Antibody Fv designs against sporulation initiation phosphotransferase F

The target is sporulation initiation phosphotransferase F from Anatilimnocola aggregata: MPVIDTNILLVDDDTDTCDSMSDVFMDLGYTVDTAHDGASAVELSGGHHYLLALLDYNMPGMDGLELCRRLKIMRPNIVVALITGFTSITTTGEAAEAGIRCSFLKPVDFSLLMPLVEKIVGNFVSRRSSEGANTC

Starting heavy (HC) and light (LC) chains, each numbered sequentially: VH: EVKLEESGGGLVQPGGSMKLSCAASGFRLRFVSMDWVRQSPEKGLEWVAEIKNKLFNYATNYAESVKGRFTISRDDSRSVVYLQMNNLKPEDTGIYYCTGYYDQYWGQGTTLTVSS VL: DIVLTQSPASLAVSLGQRATISCRASESLTSNMLQNLNWFQQKAGQPPKFLIYAGDLLDSGVPARFSGSGSGTDFSLIIHPVEEDDTAVYFCQQDKKTPRTFGGGTKLEIK

Computed backbone of the complex, before any changes:
């Protein structure tokens, strides 16, 4: 199957949160796919190359740590950040063992998040926003 | 391709002023936080100033050694970042680089020499 | 300000061998589980080139023979196998606190 390059995968069962954050990222020139559960996120990752995944921890069915483990198997080089309302999970080794690279408490402070986003996906955004940059 | 081109360097006497420019192409400048970083044999690489993107209302930060003397600014419509440098000192001598995406992209640099 | 101390100041490594460059920070570079330590390469007459971020993540297009390791205050850049093109000065940088600061550099020569 062809693989589609997209900057960011955003996974949160709260659709208002996904829409709100996605709008900010798109206004800044990023491409974003959203999913509202772990199964949908795994399916998207089968057809897409994401540089960064932003995962909510507390989701029905598959939590953010289990989703991270699955994404890392599929895409070992993906950077995964956790966005959570739970302080205890952000301070445990369980998140690190799952492959979580960093974590942010809700509500997300974009002044803390955006430097990471720019480092991880900045090159990709530049290539995507260049006029006439085609690859066959 | 992303391209950063600095200009405006040269020789200036202590106490003088100089304005550096950084022309940016290959990306939409307004989405990108931009910085100036300088390099000298004595101090090595030294972050100088930051100007954030529109999301953060173009907030600025400065190294303590240049606060009050240097002003970073941007003109997103012209895709240019500036560094206004006043009351220059010999220790400001060095190569000045414009950087983007938190130092992922660097221009070739422009040399400032502050000497009598 | 966070002080970064690199060692050695210079090293010469035979083609195909391993080069290891150390960076020690005056305080922990960990925040939000992130290791706020980056590596740059600077060849003579060129600006620095971004190599590694977050302690061990390779920038796009950087060869897999470059790797980073470490956490907290102690970090390493490893080049294996070393190639002729790797002759350069290597800098670590922290971005945990403003001002962002750099190490003094390590000169790598291929002998």
């Amino acid at each position: 199957m062809p693989v589609i390059d997209t900057n960011i995968l955003l996974v949160d069962d709260d659709t208002d949160t996904c829409d709100s954050m996605s709008d900010v990222f798109m206004d800044l020139g990023y491409t974003v796919d959203t999913a509202h559960d772990g199964a949908s996120a795994v399916e998207l990752s089968g057809g897409h190359h994401y540089l960064l995944a932003l995962l909510d921890y507390n989701m029905p069915g598959m939590d953010g740590l289990e989703l991270c483990r699955r994404l890392k198997i599929m895409r070992p080089n993906i950077v995964v950040a956790l966005i959570t309302g739970f302080t205890s999970i952000t301070t445990t080794g369980e998140a690190a063992e799952a492959g979580i690279r960093c974590s942010f408490l809700k509500p997300v402070d974009f002044s803390l998040l955006m430097p990471l986003v720019e480092k991880i996906v900045g090159n990709f955004v530049s290539r995507r926003s260049s006029e006439g940059a085609n690859t066959c | 391709e992303v391209k950063l081109e600095e200009s405006g360097g040269g020789l200036v006497q202590p106490g003088g002023s100089m304005k550096l420019s950084c022309a940016a192409s290959g990306f939409r400048l307004r989405f990108v936080s931009m910085d100036w970083v300088r390099q000298s044999p004595e101090k090595g690489l030294e972050w100088v100033a930051e100007i954030k993107n529109k999301l953060f209302n173009y907030a600025t930060n400065y190294a303590e050694s240049v606060k009050g003397r240097f002003t970073i600014s941007r003109d997103d419509s012209r895709s240019v970042v500036y560094l206004q440098m006043n009351n220059l000192k010999p220790e400001d001598t060095g190569i000045y680089y414009c950087t983007g995406y938190y130092d992922q992209y660097w221009g070739q640099g422009t040399t400032l020499t502050v000497s009598s | 300000d966070i002080v970064l101390t690199q060692s050695p100041a210079s090293l010469a490594v035979s083609l195909g061998q391993r080069a290891t460059i150390s960076c020690r920070a005056s305080e922990s570079l960990t925040s939000n589980m992130l290791q706020n330590l980056n590596w740059f390469q600077q060849k003579a007459g060129q600006p620095p080139k971004f190599l590694i971020y977050a302690g061990d993540l390779l920038d796009s297009g950087v060869p897999a023979r470059f790797s980073g390791s470490g956490s907290g205050t102690d970090f390493s850049l490893i080049i294996h196998p070393v190639e002729e093109d790797d002759t350069a000065v290597y800098f670590c940088q922290q971005d945990k606190k403003t001002p962002r600061t750099f190490g003094g550099g390590t000169k790598l020569e291929i002998k």

All structures and binding effects described here are predicted by computation; none has been measured.

Design 1 changes HC phenylalanine 31 to alanine in CDR-H1 and is a better predicted binder than the start. The ring lay against target Leu28 and Gly29. Alanine keeps Leu28 and meets target Tyr30, adding a backbone hydrogen bond to it. HC Arg28 now reaches target Gly29, while target Asp27 gains a hydrogen bond from HC Arg30 and a salt bridge from HC Lys54. The smaller residue may let these loops settle closer. This design becomes the parent.

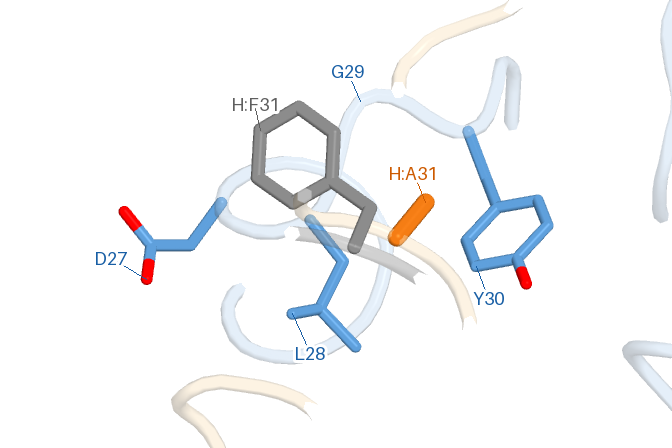
HC phenylalanine 31 to alanine beside target Asp27 through Tyr30, with the old side chain gray, the new one orange and target residues blue. Each close-up shows one of several predicted models, with close polar atoms joined by dashes; a bond that most other predictions lack is treated as absent in the text.

Design 2 combines HC arginine 30 to methionine, HC leucine 55 to glycine, LC aspartate 56 to asparagine and LC leucine 58 to alanine. It scores below the parent. In CDR-H2, HC Leu55 covered a hydrophobic patch of target Val24, Leu28, Phe110 and Met114, whereas glycine only grazes Leu28. The salt bridge from LC position 56 to target Arg101 becomes a hydrogen bond, and target Asp27 loses both its recent bonds. The uncovered patch and lost charge pairs are plausible causes, but cannot be separated. The parent stays.

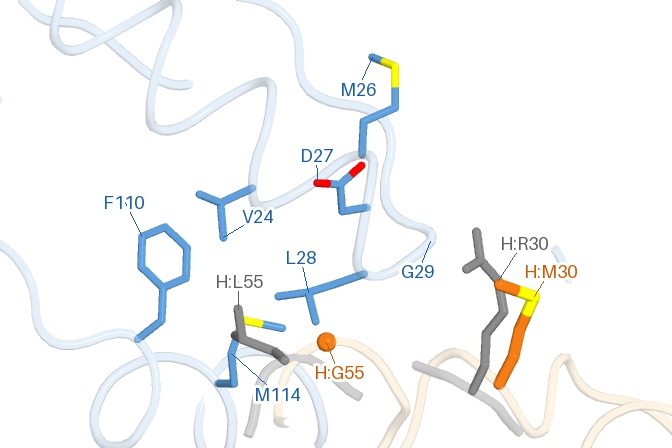
HC leucine 55 to glycine and arginine 30 to methionine, with target Val24, Asp27, Leu28, Phe110 and Met114.

Design 3 carries HC leucine 55 to tyrosine, HC glutamine 104 to aspartate, HC tyrosine 105 to alanine and LC serine 60 to asparagine. The modelled interaction is about as strong as before. Tyrosine covers the same patch as leucine. The pose shifts, and in CDR-H3, HC Asp104 trades hydrogen bonds to the backbone of target Lys119 and Asn123 for a salt bridge with target Arg127. HC position 105 and LC position 60 lose their hydrogen bonds, while HC Asn53 gains one to target Glu118. Gains and losses may cancel, and nothing is kept.

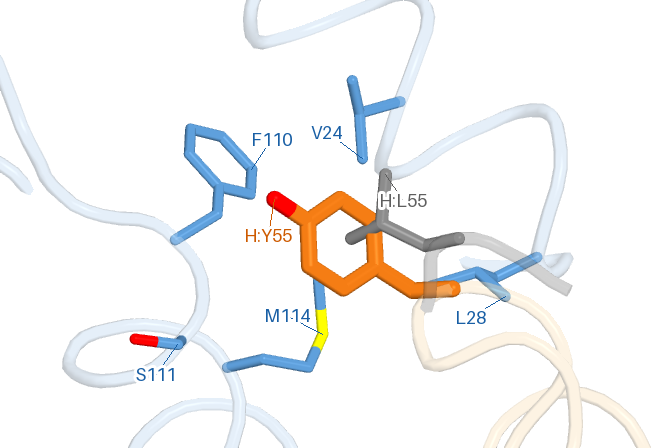
HC leucine 55 to tyrosine among target Val24, Leu28, Phe110 and Met114.

Design 4 brings together HC serine 33 to glycine, HC glutamine 104 to aspartate, LC methionine 33 to phenylalanine and LC glutamine 35 to isoleucine. It is a far poorer predicted binder. In the parent, the HC Ser33 backbone bonds to target Glu118, and LC Met33 nestles against target Ala95, Ala96, Ile100 and Cys102. The variant cannot be placed reliably on the target, so there are no new contacts to explain the drop. It is discarded.

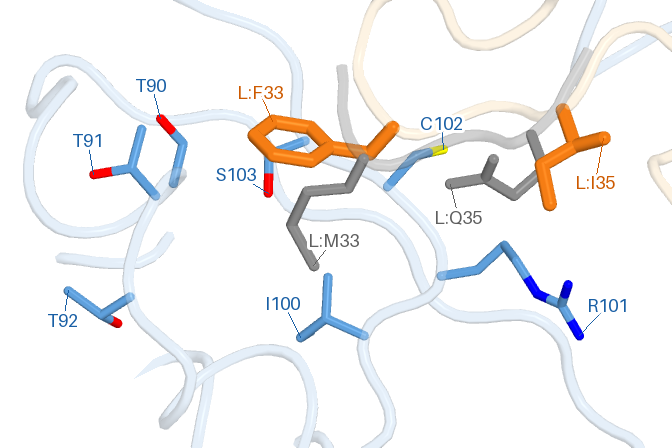
LC methionine 33 to phenylalanine and glutamine 35 to isoleucine, near target Thr90 through Thr92 and Ile100 through Ser103.

Design 5 makes HC tyrosine 101 to glycine, LC asparagine 32 to tyrosine, LC leucine 34 to isoleucine and LC aspartate 59 to lysine. The modelled interaction gets weaker. In CDR-L1, LC Asn32 hydrogen bonded to the backbone of a target strand at Ser103 and touched Phe104; tyrosine rests on target Leu112 instead. HC Gly101 retains little of the old ring's contact with target Glu118, Val121 and Gly122. Losing the strand pairing may matter, though no substitution is isolated. None carries forward.

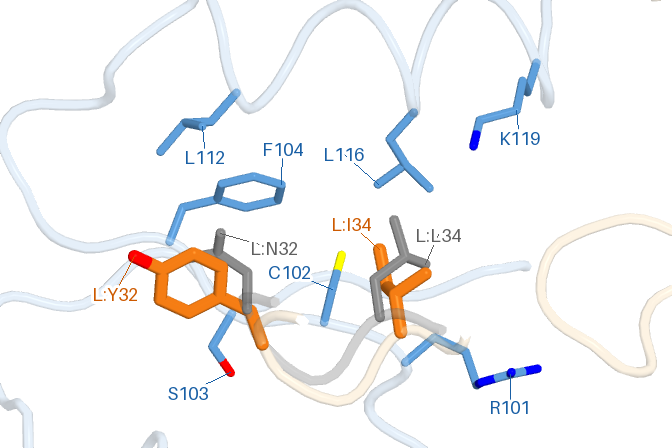
LC asparagine 32 to tyrosine and leucine 34 to isoleucine, with target Arg101 through Phe104 and Leu112.

Design 6, HC leucine 55 to tryptophan, scores level with the parent. The indole meets the same hydrophobic target residues, while neighboring HC Phe56 loses target Phe110 and HC Asn53 gains a hydrogen bond to target Glu118. Leucine seems large enough for this patch already, and it stays.

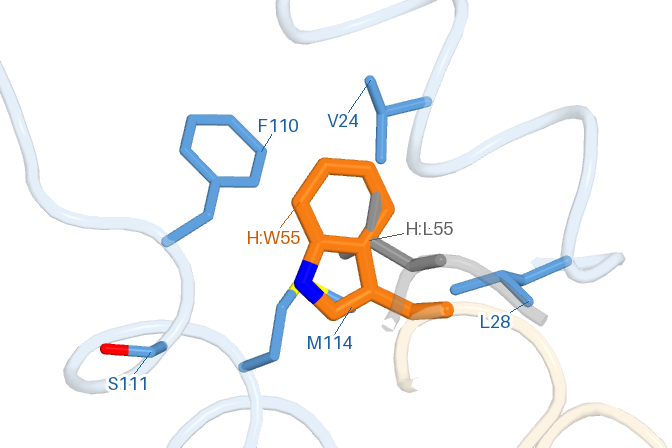
HC leucine 55 to tryptophan among target Val24, Leu28, Phe110 and Met114.

With HC tyrosine 101 to alanine in design 7, the modelled interaction gets stronger. The CDR-H3 ring leaned on target Glu118, Val121 and Gly122, whereas alanine only brushes Glu118 and Lys119. HC Gln104 gains a hydrogen bond to the backbone of target Glu118, although some packing is lost elsewhere. The contacts alone explain this poorly; perhaps the ring crowded the target helix. This is the new parent, with alanine at HC positions 31 and 101.

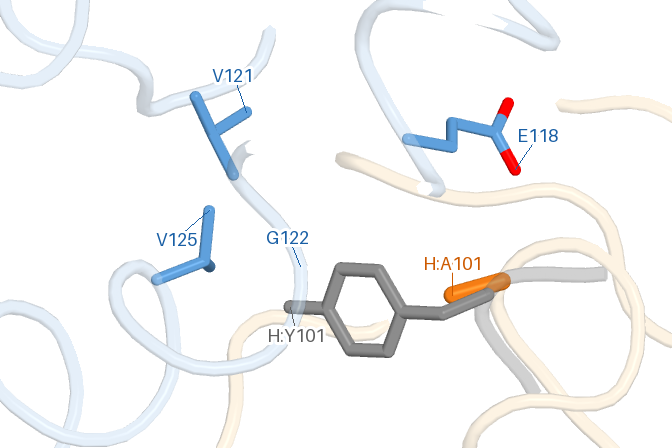
HC tyrosine 101 to alanine beside target Glu118, Val121, Gly122 and Val125.

Design 8 changes LC asparagine 38 to glutamine, and predicted binding is essentially unchanged. The longer amide turns a glancing contact with target Lys119 into a fuller one, which apparently adds little. Asparagine is retained.

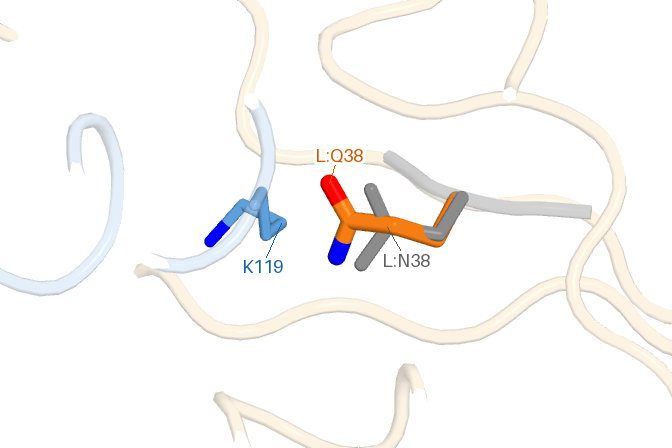
LC asparagine 38 to glutamine next to target Lys119.

Design 9, LC serine 60 to leucine in CDR-L2, scores about the same as the parent. Serine sits against target Phe124 in this parent, and leucine lies against target Arg127. One contact seems simply to replace another, and the substitution is not kept.

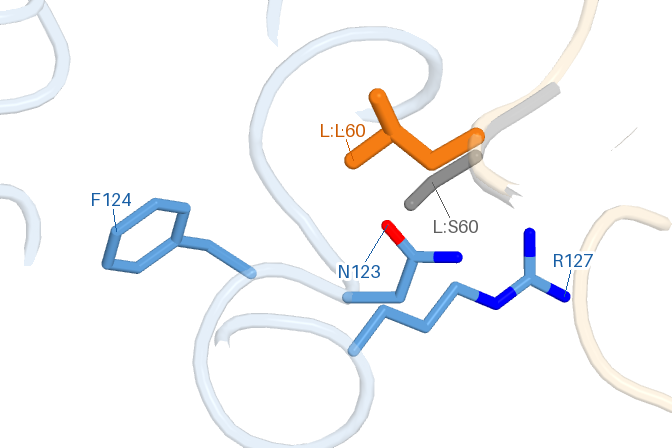
LC serine 60 to leucine with target Asn123, Phe124 and Arg127.

Design 10 shortens HC glutamine 104 to asparagine and is a comparable predicted binder. The hydrogen bond to the backbone of target Lys119 survives, but the one to Glu118 goes, suggesting that this bond contributes little by itself. The parent stands.

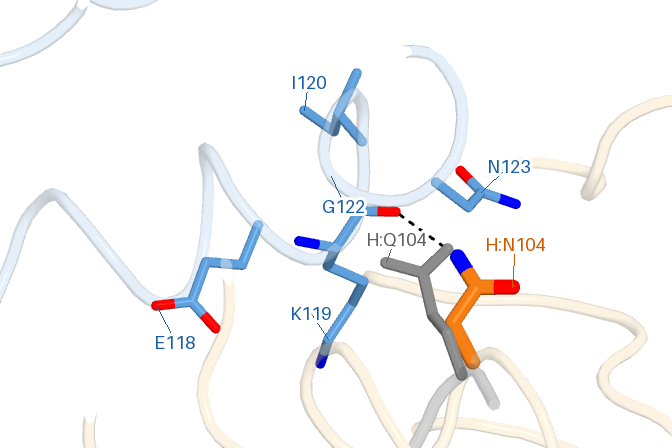
HC glutamine 104 to asparagine near target Glu118, Lys119, Gly122 and Asn123.

In design 11, LC aspartate 59 to glycine leaves the modelled interaction much as it was. Aspartate only skimmed target Asn123, and glycine makes no lasting contact, so this CDR-L2 side chain appears dispensable. The change is not adopted.

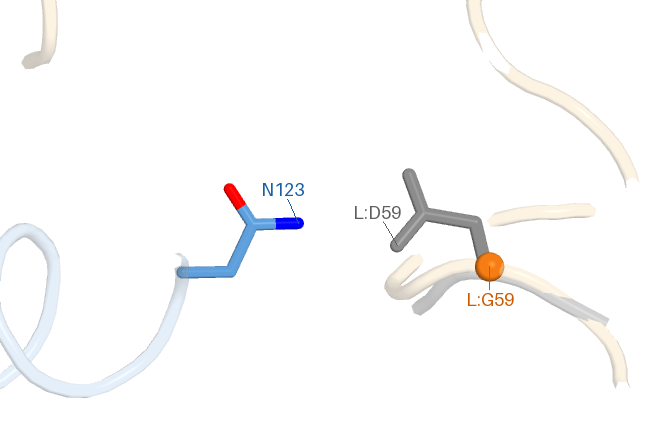
LC aspartate 59 to glycine beside target Asn123.

Design 12 changes LC methionine 33 to aspartate and is a poorer predicted binder. Methionine fitted against target Ala95, Ala96, Ile100 and Cys102, while aspartate makes only faint contact with target Thr90 and Arg101 through Ser103. A short, charged side chain is costly to strip of water and probably cannot replace a flexible nonpolar one on this surface. Methionine stays.

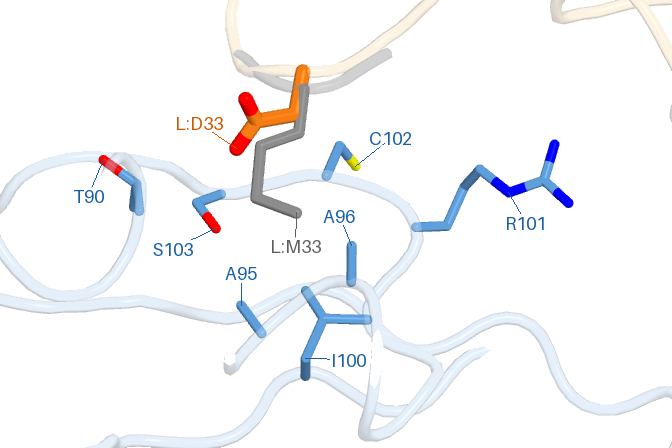
LC methionine 33 to aspartate with target Thr90, Ala95, Ala96 and Ile100 through Ser103.

Design 13, HC arginine 30 to valine, scores on a par with the parent. Here arginine has only light contact with target Asp27, Leu28 and Cys136, and valine just reaches Leu28. The positive charge seems unnecessary, but valine offers no advantage and is set aside.

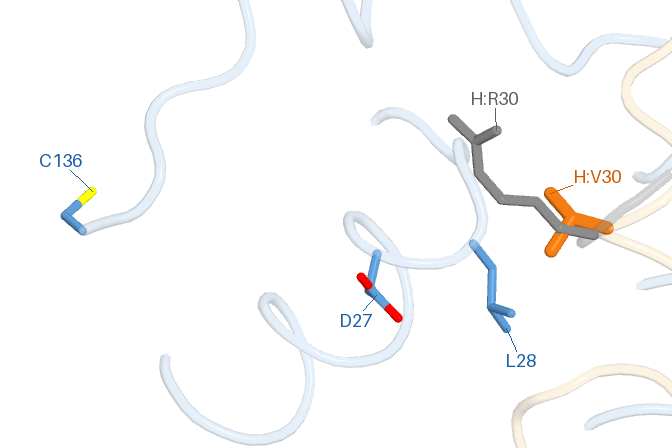
HC arginine 30 to valine near target Asp27, Leu28 and Cys136.

Design 14 combines HC arginine 28 to asparagine, HC glutamine 104 to leucine, LC serine 31 to glutamine and LC aspartate 59 to alanine. It scores above the parent. HC Asn28 replaces arginine's loose contacts with a hydrogen bond to the backbone of target Leu28. HC Leu104 gives up hydrogen bonding to lie along target Lys119, Gly122 and Asn123, where glycine's missing side chain may leave room for a nonpolar group. LC Gln31 and Ala59 only graze target Leu112 and Asn123, respectively. The HC changes look the likelier contributors, but the gain belongs to the set, and all four are kept.

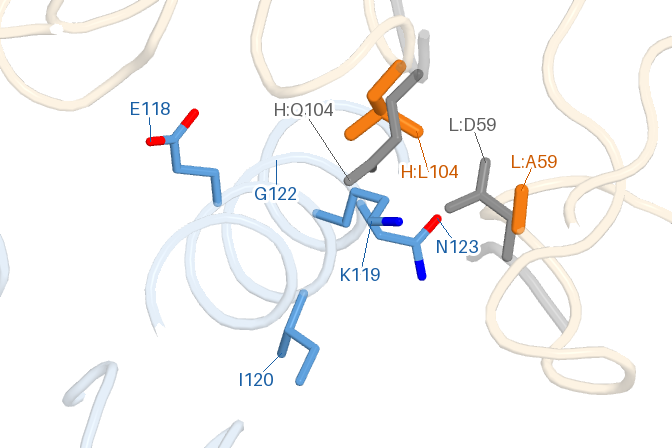
HC glutamine 104 to leucine and LC aspartate 59 to alanine, with target Lys119, Gly122 and Asn123.

Design 14 is the best overall and a far better predicted binder than the start. It carries HC Asn28, Ala31, Ala101 and Leu104, with LC Gln31 and Ala59.

Final sequence: VH: EVKLEESGGGLVQPGGSMKLSCAASGFNLRAVSMDWVRQSPEKGLEWVAEIKNKLFNYATNYAESVKGRFTISRDDSRSVVYLQMNNLKPEDTGIYYCTGAYDLYWGQGTTLTVSS VL: DIVLTQSPASLAVSLGQRATISCRASESLTQNMLQNLNWFQQKAGQPPKFLIYAGDLLASGVPARFSGSGSGTDFSLIIHPVEEDDTAVYFCQQDKKTPRTFGGGTKLEIK

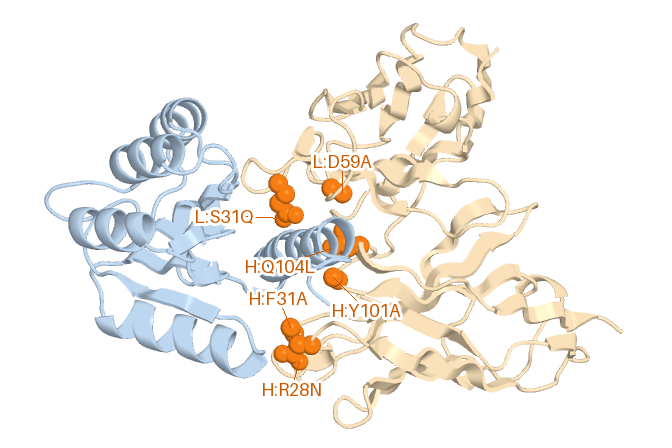
The final complex, with the target pale blue, the binder pale orange and side chains that differ from the start as orange spheres.

The predictions favor nonpolar cover for two target patches: HC Leu55 and Phe56 around target Phe110 and Met114, and LC Met33 around target Ala95 and Ile100. Larger aromatics at HC position 55 are tolerated without benefit. Alanine is preferred over the original rings at HC positions 31 and 101, while HC Tyr102 and Leu104 line the target helix around Lys119.

The favored design also holds the target strand at Ser103 through LC Asn32, and pairs HC Lys54 with target Asp27, LC Asp56 with target Arg101, and LC Asp95 with target Lys119. The predictions argue most directly against aspartate at LC position 33. From combined substitutions only, they also suggest caution with glycine at HC position 55, aromatics at LC positions 32 and 33, and removing the charge at LC position 56.